The surface this nanobody covers on its target, a DUF2293 domain-containing protein from Methylosinus, is made of helices and their connecting loops, with hydrophobic side chains lying among charged ones. All structures and binding outcomes here come from computation, and none has been measured.

Target: MADSTNLRSTDRSRFKIPQVLKHMRLHHPNCPSKHRGAIVARVAGRAWIEANIGKAVGITMDCYVRHTLTEYEGLLASGMNRDVARKMVKSKVDETIASWAPAPAS

Starting nanobody: QVQLQESGGGLVQAGGSLRLSCAASGRIDDDFIQGWFRKAPGKEREFVAAITLSGGKIYYADSVKGRFAFSRDNAKNTVYLQMNSLKPEDTAVYYCVAFSTRASRGNPPRRSDYWGQGTQVTVSS

The two are predicted to dock like this:
């Protein structure tokens, strides 16, 4: 059977490194440069289905922070199931990403 | 340094109750998860219950939800596990834990993990 869904699902976006860097600097300027480089490389290194650059960066930041900047993997290794571990680190993930937003005017 | 001391384990008949306590010596701040894990012979260690100290939200494994109640006394630096409606399958060594949620910058995340020595809970039929 021909896959008409596959024709739509083969519409993929790729984002170039300078494009992703510009997006990160605009929306997440306080992201430390080490983490920014890793996130940019991960966004630019894959094709994205049904995602604009903001969605691609958001998904990638969430995954990166959870796996590298929280104890999520350690919780799994200790025997906690994925759903509970995700929930337990959710606030830390959200707070970390929020801390990268532009500083409030003072 | 944190040291964890469990108490309250023992032998109990099915349907009975036990209350486990875990006193912490040393500093536990908002960057920790405190909780309980258990290990039964022939089974892998499993999560029982925990609290995130920064958010104060309590989580339970599905197998104990509704029967076990977790609480924390901040003033005494102590966590508790009230175990009701105990079943033979709850038989295990129960471990108190305190896990850091903070990852080191520039290094892979490390658990700054403290485990108690464990307390035996045996539920007879």
């Amino acid at each position: 059977m021909a896959d008409s869904t596959n024709l739509r699902s083969t519409d993929r976006s790729r984002f170039k490194i300078p494009q992703v860097l510009k997006h990160m600097r605009l929306h997440h300027p306080n992201c430390p440069s080490k983490h920014r480089g890793a996130i940019v490389a991960r966004v630019a290194g894959r094709a994205w289905i049904e995602a604009n650059i903001g969605k691609a960066v958001g998904i990638t930041m969430d995954c990166y922070v959870r796996h590298t900047l929280t104890e999520y993997e350690g919780l799994l290794a200790s025997g906690m199931n994925r759903d509970v571990a995700r929930k337990m680190v959710k606030s830390k993930v959200d707070e970390t990403i929020a801390s990268w937003a532009p500083a409030p005017a003072s | 340094q944190v040291q964890l001391q469990e108490s309250g384990g023992g032998l109990v008949q099915a349907g009975g109750s036990l209350r486990l306590s875990c006193a912490a010596s040393g500093r536990i701040d908002d960057d920790f998860i405190q909780g309980w894990f258990r290990k039964a012979p022939g089974k892998e260690r499993e999560f029982v219950a925990a609290i995130t100290l920064s958010g104060g939200k309590i989580y339970y494994a599905d197998s104990v939800k509704g029967r076990f109640a977790f609480s924390r006394d901040n003033a005494k630096n102590t966590v508790y596990l009230q175990m009701n409606s105990l079943k033979p399958e709850d038989t295990a060594v129960y471990y108190c834990v305190a896990f850091s949620t903070r990852a080191s910058r520039g290094n892979p995340p490390r658990r700054s993990d403290y485990w108690g020595q464990g307390t035996q809970v045996t539920v007879s039929s």

Residues are numbered sequentially along each chain, without an antibody scheme. Every replacement is made in the binder, starting from the best design so far.

What happens with aspartate in place of Arg105, histidine in place of Pro109 and leucine in place of Arg111, all in the CDR3 loop? Arg105 has no steady contact, Pro109 grazes target Thr68 through Glu71, and Arg111 rests on target Gly74. The variant scores below the start and cannot be placed reliably. Losing positive charge may matter, but the replacements cannot be judged separately.

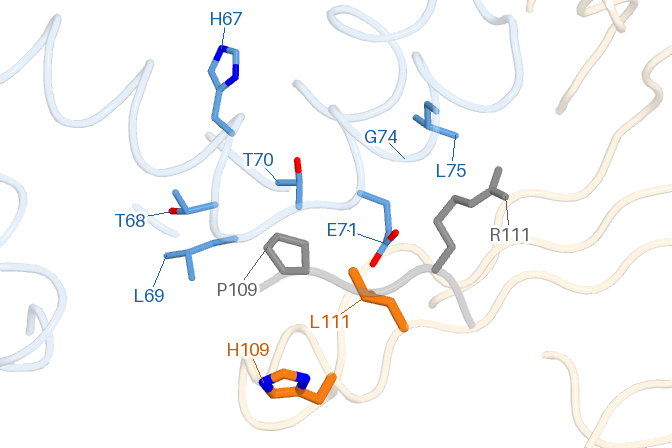
Leucine 111 and histidine 109 overlaid on the earlier pose near target His67 to Leu75, with old side chains gray, new ones orange and target residues blue. Throughout, dashed lines are the polar contacts of just the one model drawn; a bond that most other predictions lack is treated as absent in the text.

How about proline in place of Ser100, tyrosine in place of Ala103 and valine in place of Pro109? Ser100 brushes target Glu71, while Ala103 lies against target Leu69. The score is about level, so the start stays. Tyr103 hydrogen-bonds to the target's Thr68 backbone and covers Leu69 and Thr70, Pro100 still brushes Glu71, and Val109 loses touch. Extra contact need not bring a gain.

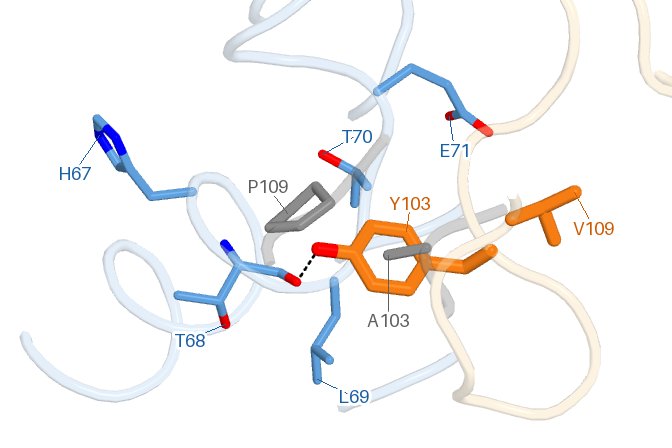
Tyrosine 103 and valine 109 beside target His67 to Glu71.

Is there room for leucine in place of Ala50, with asparagine in place of Pro109? Ala50, in CDR2, sits against target Met88. This variant is inferior by the score, with no dependable pose. Leucine may crowd the methionine, though asparagine could also unsettle CDR3.

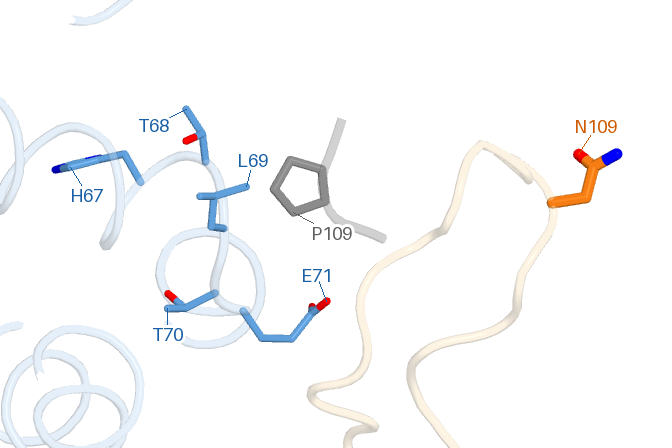
Asparagine 109 overlaid on the earlier pose near target His67 to Glu71.

What does lysine do in place of Gly106, which has no lasting target contact? It is predicted to destabilize the complex, and the pose becomes uncertain. Repulsion from the target's nearby Lys34 is one possible reason.

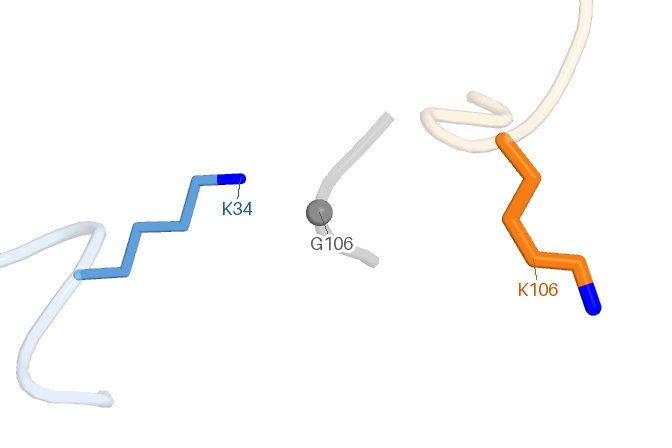
Lysine 106 overlaid on the earlier pose near target Lys34.

Can CDR2 take valine in place of Ile51 and aspartate in place of Tyr59? Ile51 only skims target Met88, but Tyr59 covers target Val84, Lys87 and Met88 and hydrogen-bonds to the Lys87 backbone. The pair scores below the start, without a clear pose. Trading a broad ring for a short acid on this largely hydrophobic patch is the likelier cause.

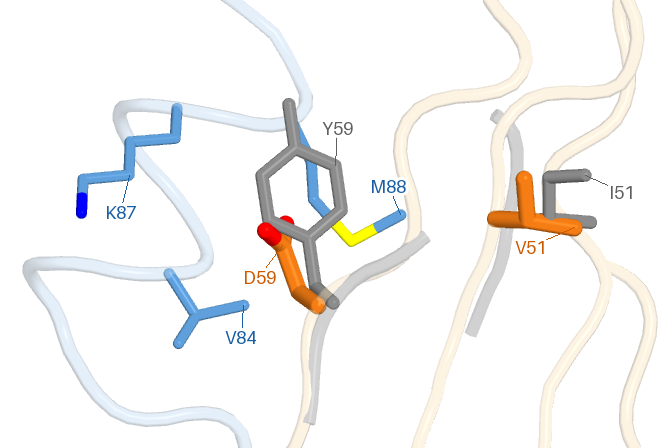
Aspartate 59 and valine 51 overlaid on the earlier pose near target Val84, Lys87 and Met88.

What follows from phenylalanine in place of Thr52, lysine in place of Arg110 and threonine in place of Arg111? The old residues respectively press on target Met88, graze Glu71 and lean on Gly74. By the score the variant is inferior, and its placement is unreliable. Bulk beside Met88 or the loss of Arg111 could be responsible.

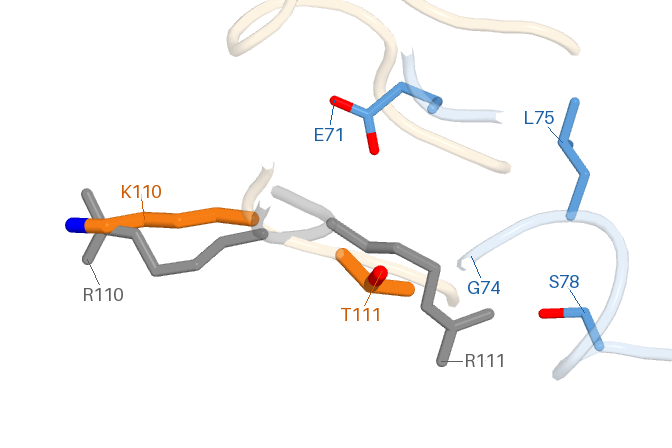
Threonine 111 and lysine 110 near target Glu71, Gly74, Leu75 and Ser78.

And leucine in place of Thr101, with glutamine in place of Asp113? Thr101 lightly touches target Thr70, Glu71 and Lys92, while Asp113 has no steady partner. This variant scores far above the start and becomes the best design so far. Leu101 nestles against target Leu75 and Lys92 and forms a backbone-to-backbone hydrogen bond with Glu71. Gln113 bonds to the target's Gly74 backbone. The binder's Asp31 also meets Lys92, and its framework Phe47 gains Gly79 and Met88. Better hydrophobic filling and one less acid near Glu71 may both help.

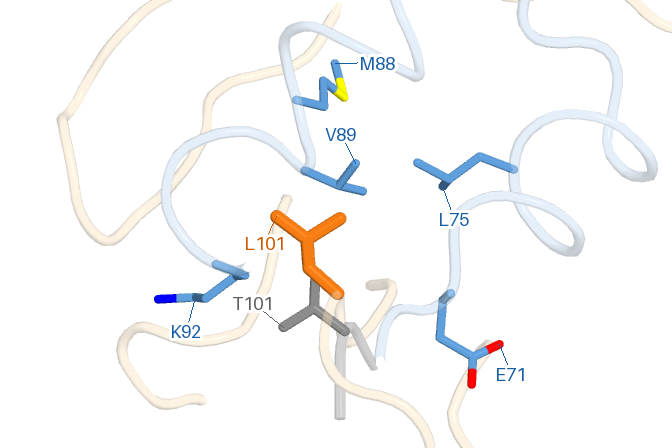
Leucine 101 among target Glu71, Leu75, Met88, Val89 and Lys92.

Does asparagine in place of Ser100 matter, when the serine hardly reaches target Glu71? It is predicted to stabilize the complex and is carried forward. Asn100 is just as peripheral, but binder Gln113 gains a hydrogen bond to Glu71 as binder Ser112 stops packing there. The benefit is probably indirect, through loop shape.

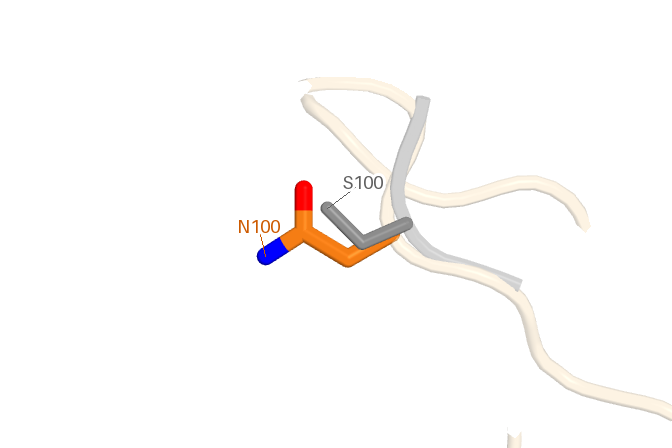
Asparagine in place of Ser100, with no target residue close enough to draw.

What of leucine in place of Asp30, in CDR1, and tryptophan in place of Arg102? Asp30 makes a backbone hydrogen bond to target Lys92. Arg102 lies against that like-charged lysine, forms a salt bridge with target Glu95 and hydrogen-bonds to Thr96. The score barely moves, and neither replacement is kept. Leu30 merely grazes Lys92, while Trp102 packs on it. Relief of repulsion may offset the lost polar bonds.

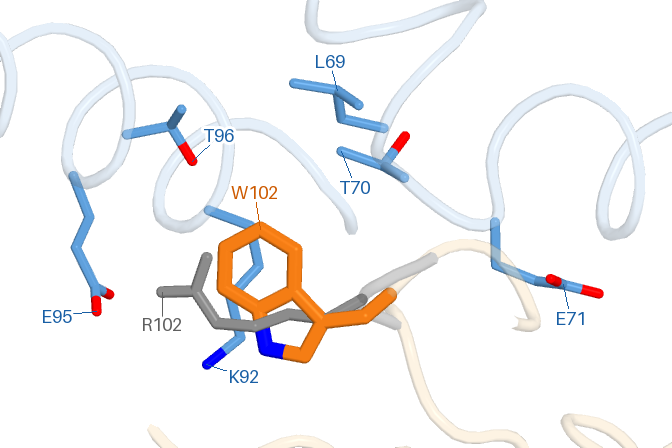
Tryptophan 102 near target Lys92, Glu95 and Thr96.

How does tyrosine fare in place of Asn100, still at the fringe of target Glu71? It scores below the best design so far. Tyr100 gains no contact, while binder Asp30 loses its bond to target Lys92 and binder Leu101 comes off target Met88. The large ring may shift the loop.

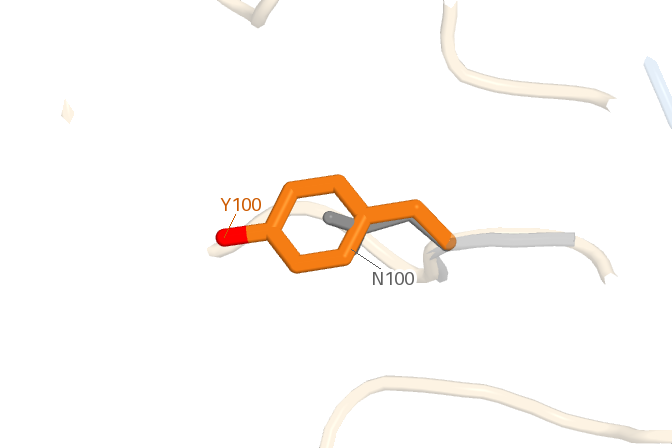
Tyrosine in place of Asn100, with no target residue in drawing range.

What comes of asparagine in place of both Asp31 and Thr52, plus serine in place of Ala103? Asp31 forms a salt bridge with target Lys92, and Thr52 rests on target Met88. Ala103 lies on target Leu69 and Thr70, bonded backbone to backbone with Leu69. The variant is far inferior by the score. Asn31 hydrogen-bonds to Lys92 and Asn52 to the Met88 backbone, but Ser103 barely keeps contact. Binder Leu101 loses its Glu71 bond and Phe47 leaves Met88, suggesting that the new bonds come with a poorer overall fit.

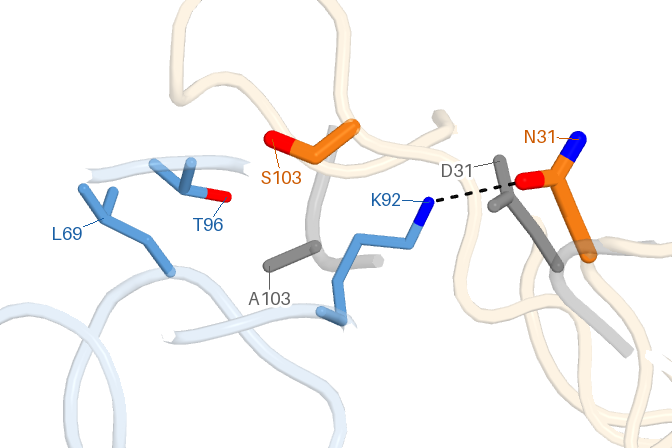
Serine 103 and asparagine 31 near target Leu69, Lys92 and Thr96, with the old binder overlaid on the new pose.

Would glutamine in place of Asp31 and proline in place of Ala103 suit those same sites at target Lys92 and Leu69? They are predicted to destabilize the complex greatly. Gln31 loses contact, Pro103 packs on target Glu71 without the Leu69 bond, and binder Gln113 loses its bonds to Glu71 and Ser78. Proline has no backbone NH and stiffens the chain, which may spoil the loop pairing, though glutamine could share the blame.

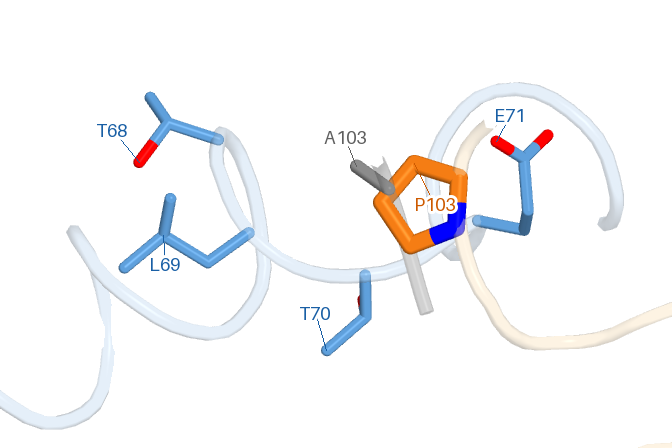
Proline 103 beside target Thr68 to Glu71.

Can leucine serve in place of Phe99, which spans target Leu75 and Ser78? The variant scores below the best design so far. Leu99 keeps only Leu75, and binder Gln113 loses its bond to target Glu71. The ring seems to support the surrounding fit better.

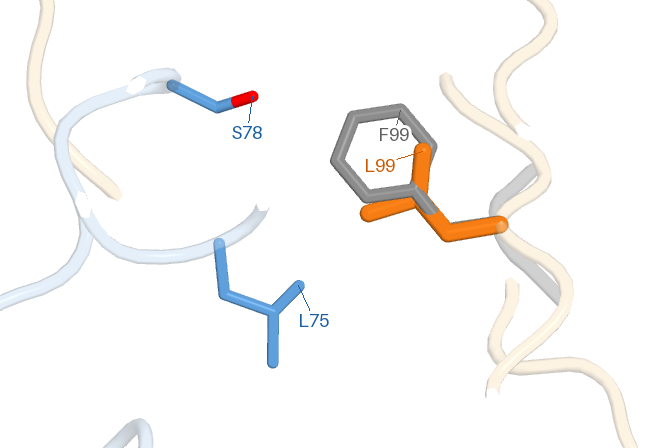
Leucine 99 beside target Leu75 and Ser78.

What does serine in place of Ala103 do alone, against target Leu69 and Thr70? The score is essentially unchanged, and alanine stays. Ser103 retains the Leu69 backbone bond and the Thr70 packing, so serine by itself is unlikely to explain the earlier triple's large drop.

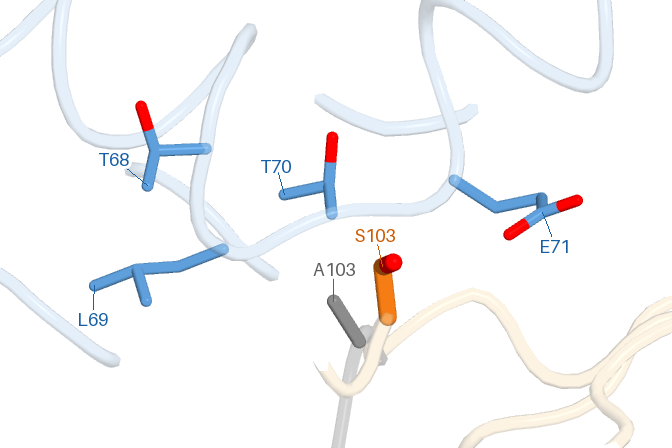
Serine 103 beside target Thr68 to Glu71.

How do asparagine in place of Asp31, valine in place of Gly106 and threonine in place of Ser112 combine? Asp31 pairs with target Lys92, Gly106 has no steady partner, and Ser112 hydrogen-bonds to target Glu71. The variant is superior by the score, and all three are carried forward. Asn31 hydrogen-bonds to Lys92, Thr112 keeps the Glu71 bond, and Val106 reaches target Lys34 and His35. Binder Ala103 and Arg105 now pair with the target backbone at Thr70 and Thr68. The wider footprint plausibly helps, though no replacement can claim sole credit. Asn31's presence here also points suspicion at Asn52 in the earlier triple.

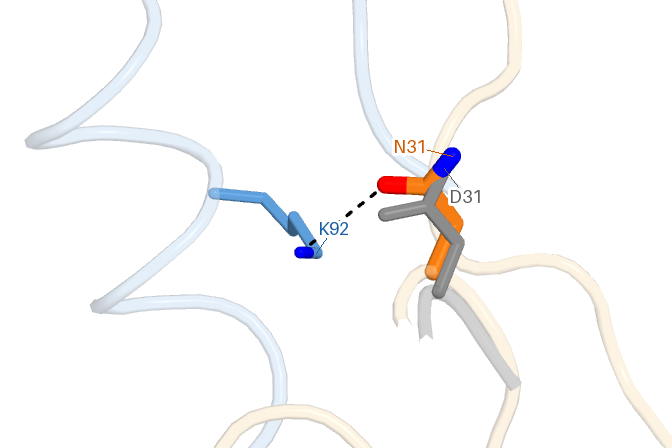
Asparagine 31 beside target Lys92.

What about valine in place of Ile33, methionine in place of Tyr59 and aspartate in place of Leu101? All three old residues touch target Met88, with Tyr59 also on Val84 and Lys87, and Leu101 on Lys92 and the Glu71 backbone. The result scores far below the best design so far and has no trustworthy pose. Thinning the cover over Met88 while burying a charge is probably costly.

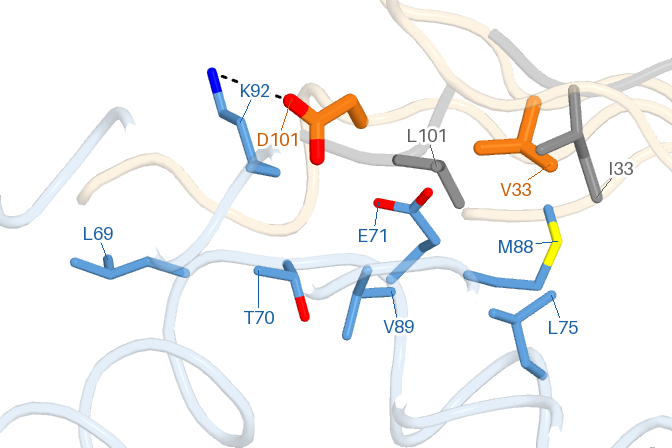
Aspartate 101 and valine 33 near target Glu71, Leu75, Met88 and Lys92.

Do rings fit, with tyrosine in place of Asp30 and phenylalanine in place of Leu101? Asp30 bonds to target Lys92, and Leu101 sits against Met88 and Lys92. A large destabilization is predicted, with no settled pose. Phenylalanine may be too big for leucine's niche, although tyrosine is not tested alone.

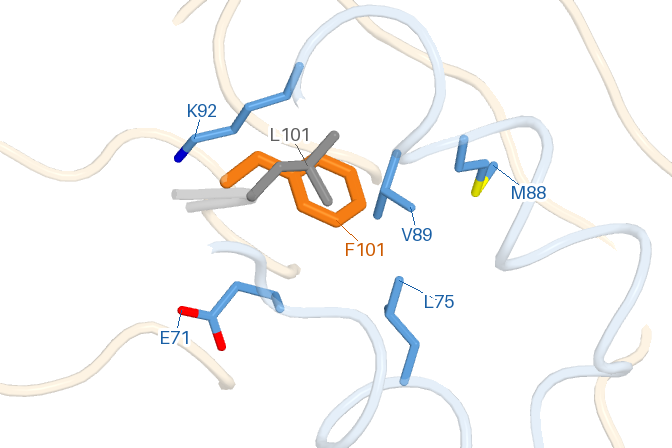
Phenylalanine 101 among target Glu71, Leu75, Met88, Val89 and Lys92.

What results from serine in place of both Asp30 and Ala103, with isoleucine in place of Phe99? The old residues meet target Lys92, Thr70 and Glu71, and Leu75 and Ser78, respectively. The variant scores about the same and is not kept. Ser30 only brushes Lys92, Ile99 holds just Leu75, and Ser103 pairs with the Leu69 backbone. Binder Arg102 no longer crowds the charge of Lys92, which might compensate.

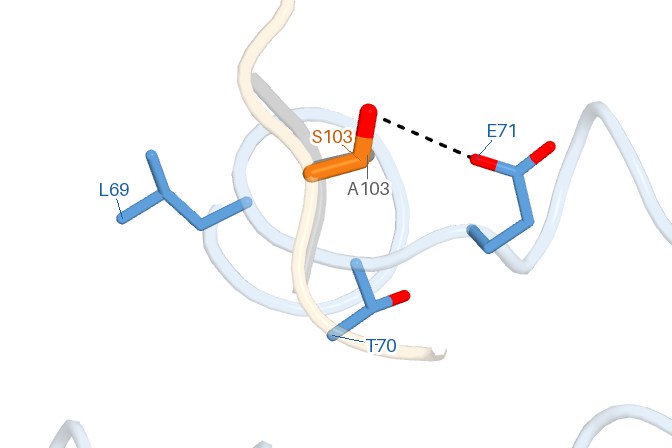
Serine 103 beside target Leu69, Thr70 and Glu71.

The best design overall carries Asn31, Asn100, Leu101, Val106, Thr112 and Gln113. It scores far above the start, and its interface is modelled with confidence.

Final nanobody: QVQLQESGGGLVQAGGSLRLSCAASGRIDDNFIQGWFRKAPGKEREFVAAITLSGGKIYYADSVKGRFAFSRDNAKNTVYLQMNSLKPEDTAVYYCVAFNLRASRVNPPRRTQYWGQGTQVTVSS

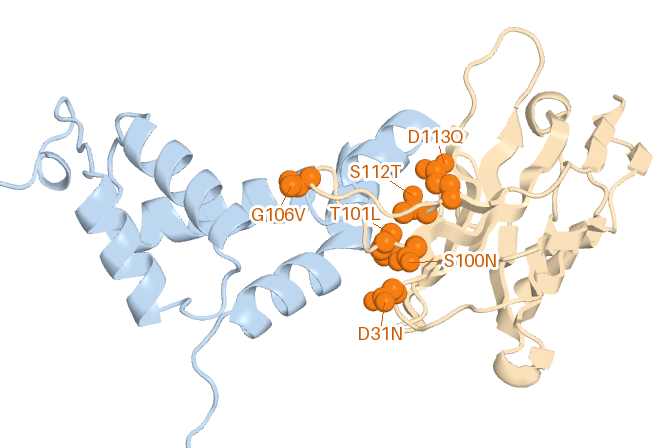
The final complex, with the target pale blue, the binder pale orange and side chains that differ from the start as orange spheres.

The predictions favor close-fitting, largely hydrophobic cover for target Met88, from binder Ile33, Phe47, Thr52, Tyr59 and Leu101. Binder Phe99 covers target Leu75 and Ser78, while framework Phe37, Arg45 and Trp115 also gather around Ser78. Along target Thr68 to Glu71, they favor backbone pairing with CDR3, helped by alanine or serine at binder position 103 and asparagine at 100. Neutral hydrogen-bonding side chains at 112 and 113 suit target Glu71, and valine at 106 suits the edge at Lys34 and His35. Salt bridges to target Lys92 and Glu95 appear dispensable.

The single replacements to avoid are lysine at binder position 106, tyrosine at 100 and leucine at 99. Combined variants also warn, less directly, against extra bulk or buried charge around target Met88, losing the binder's Tyr59 ring, and proline at 103.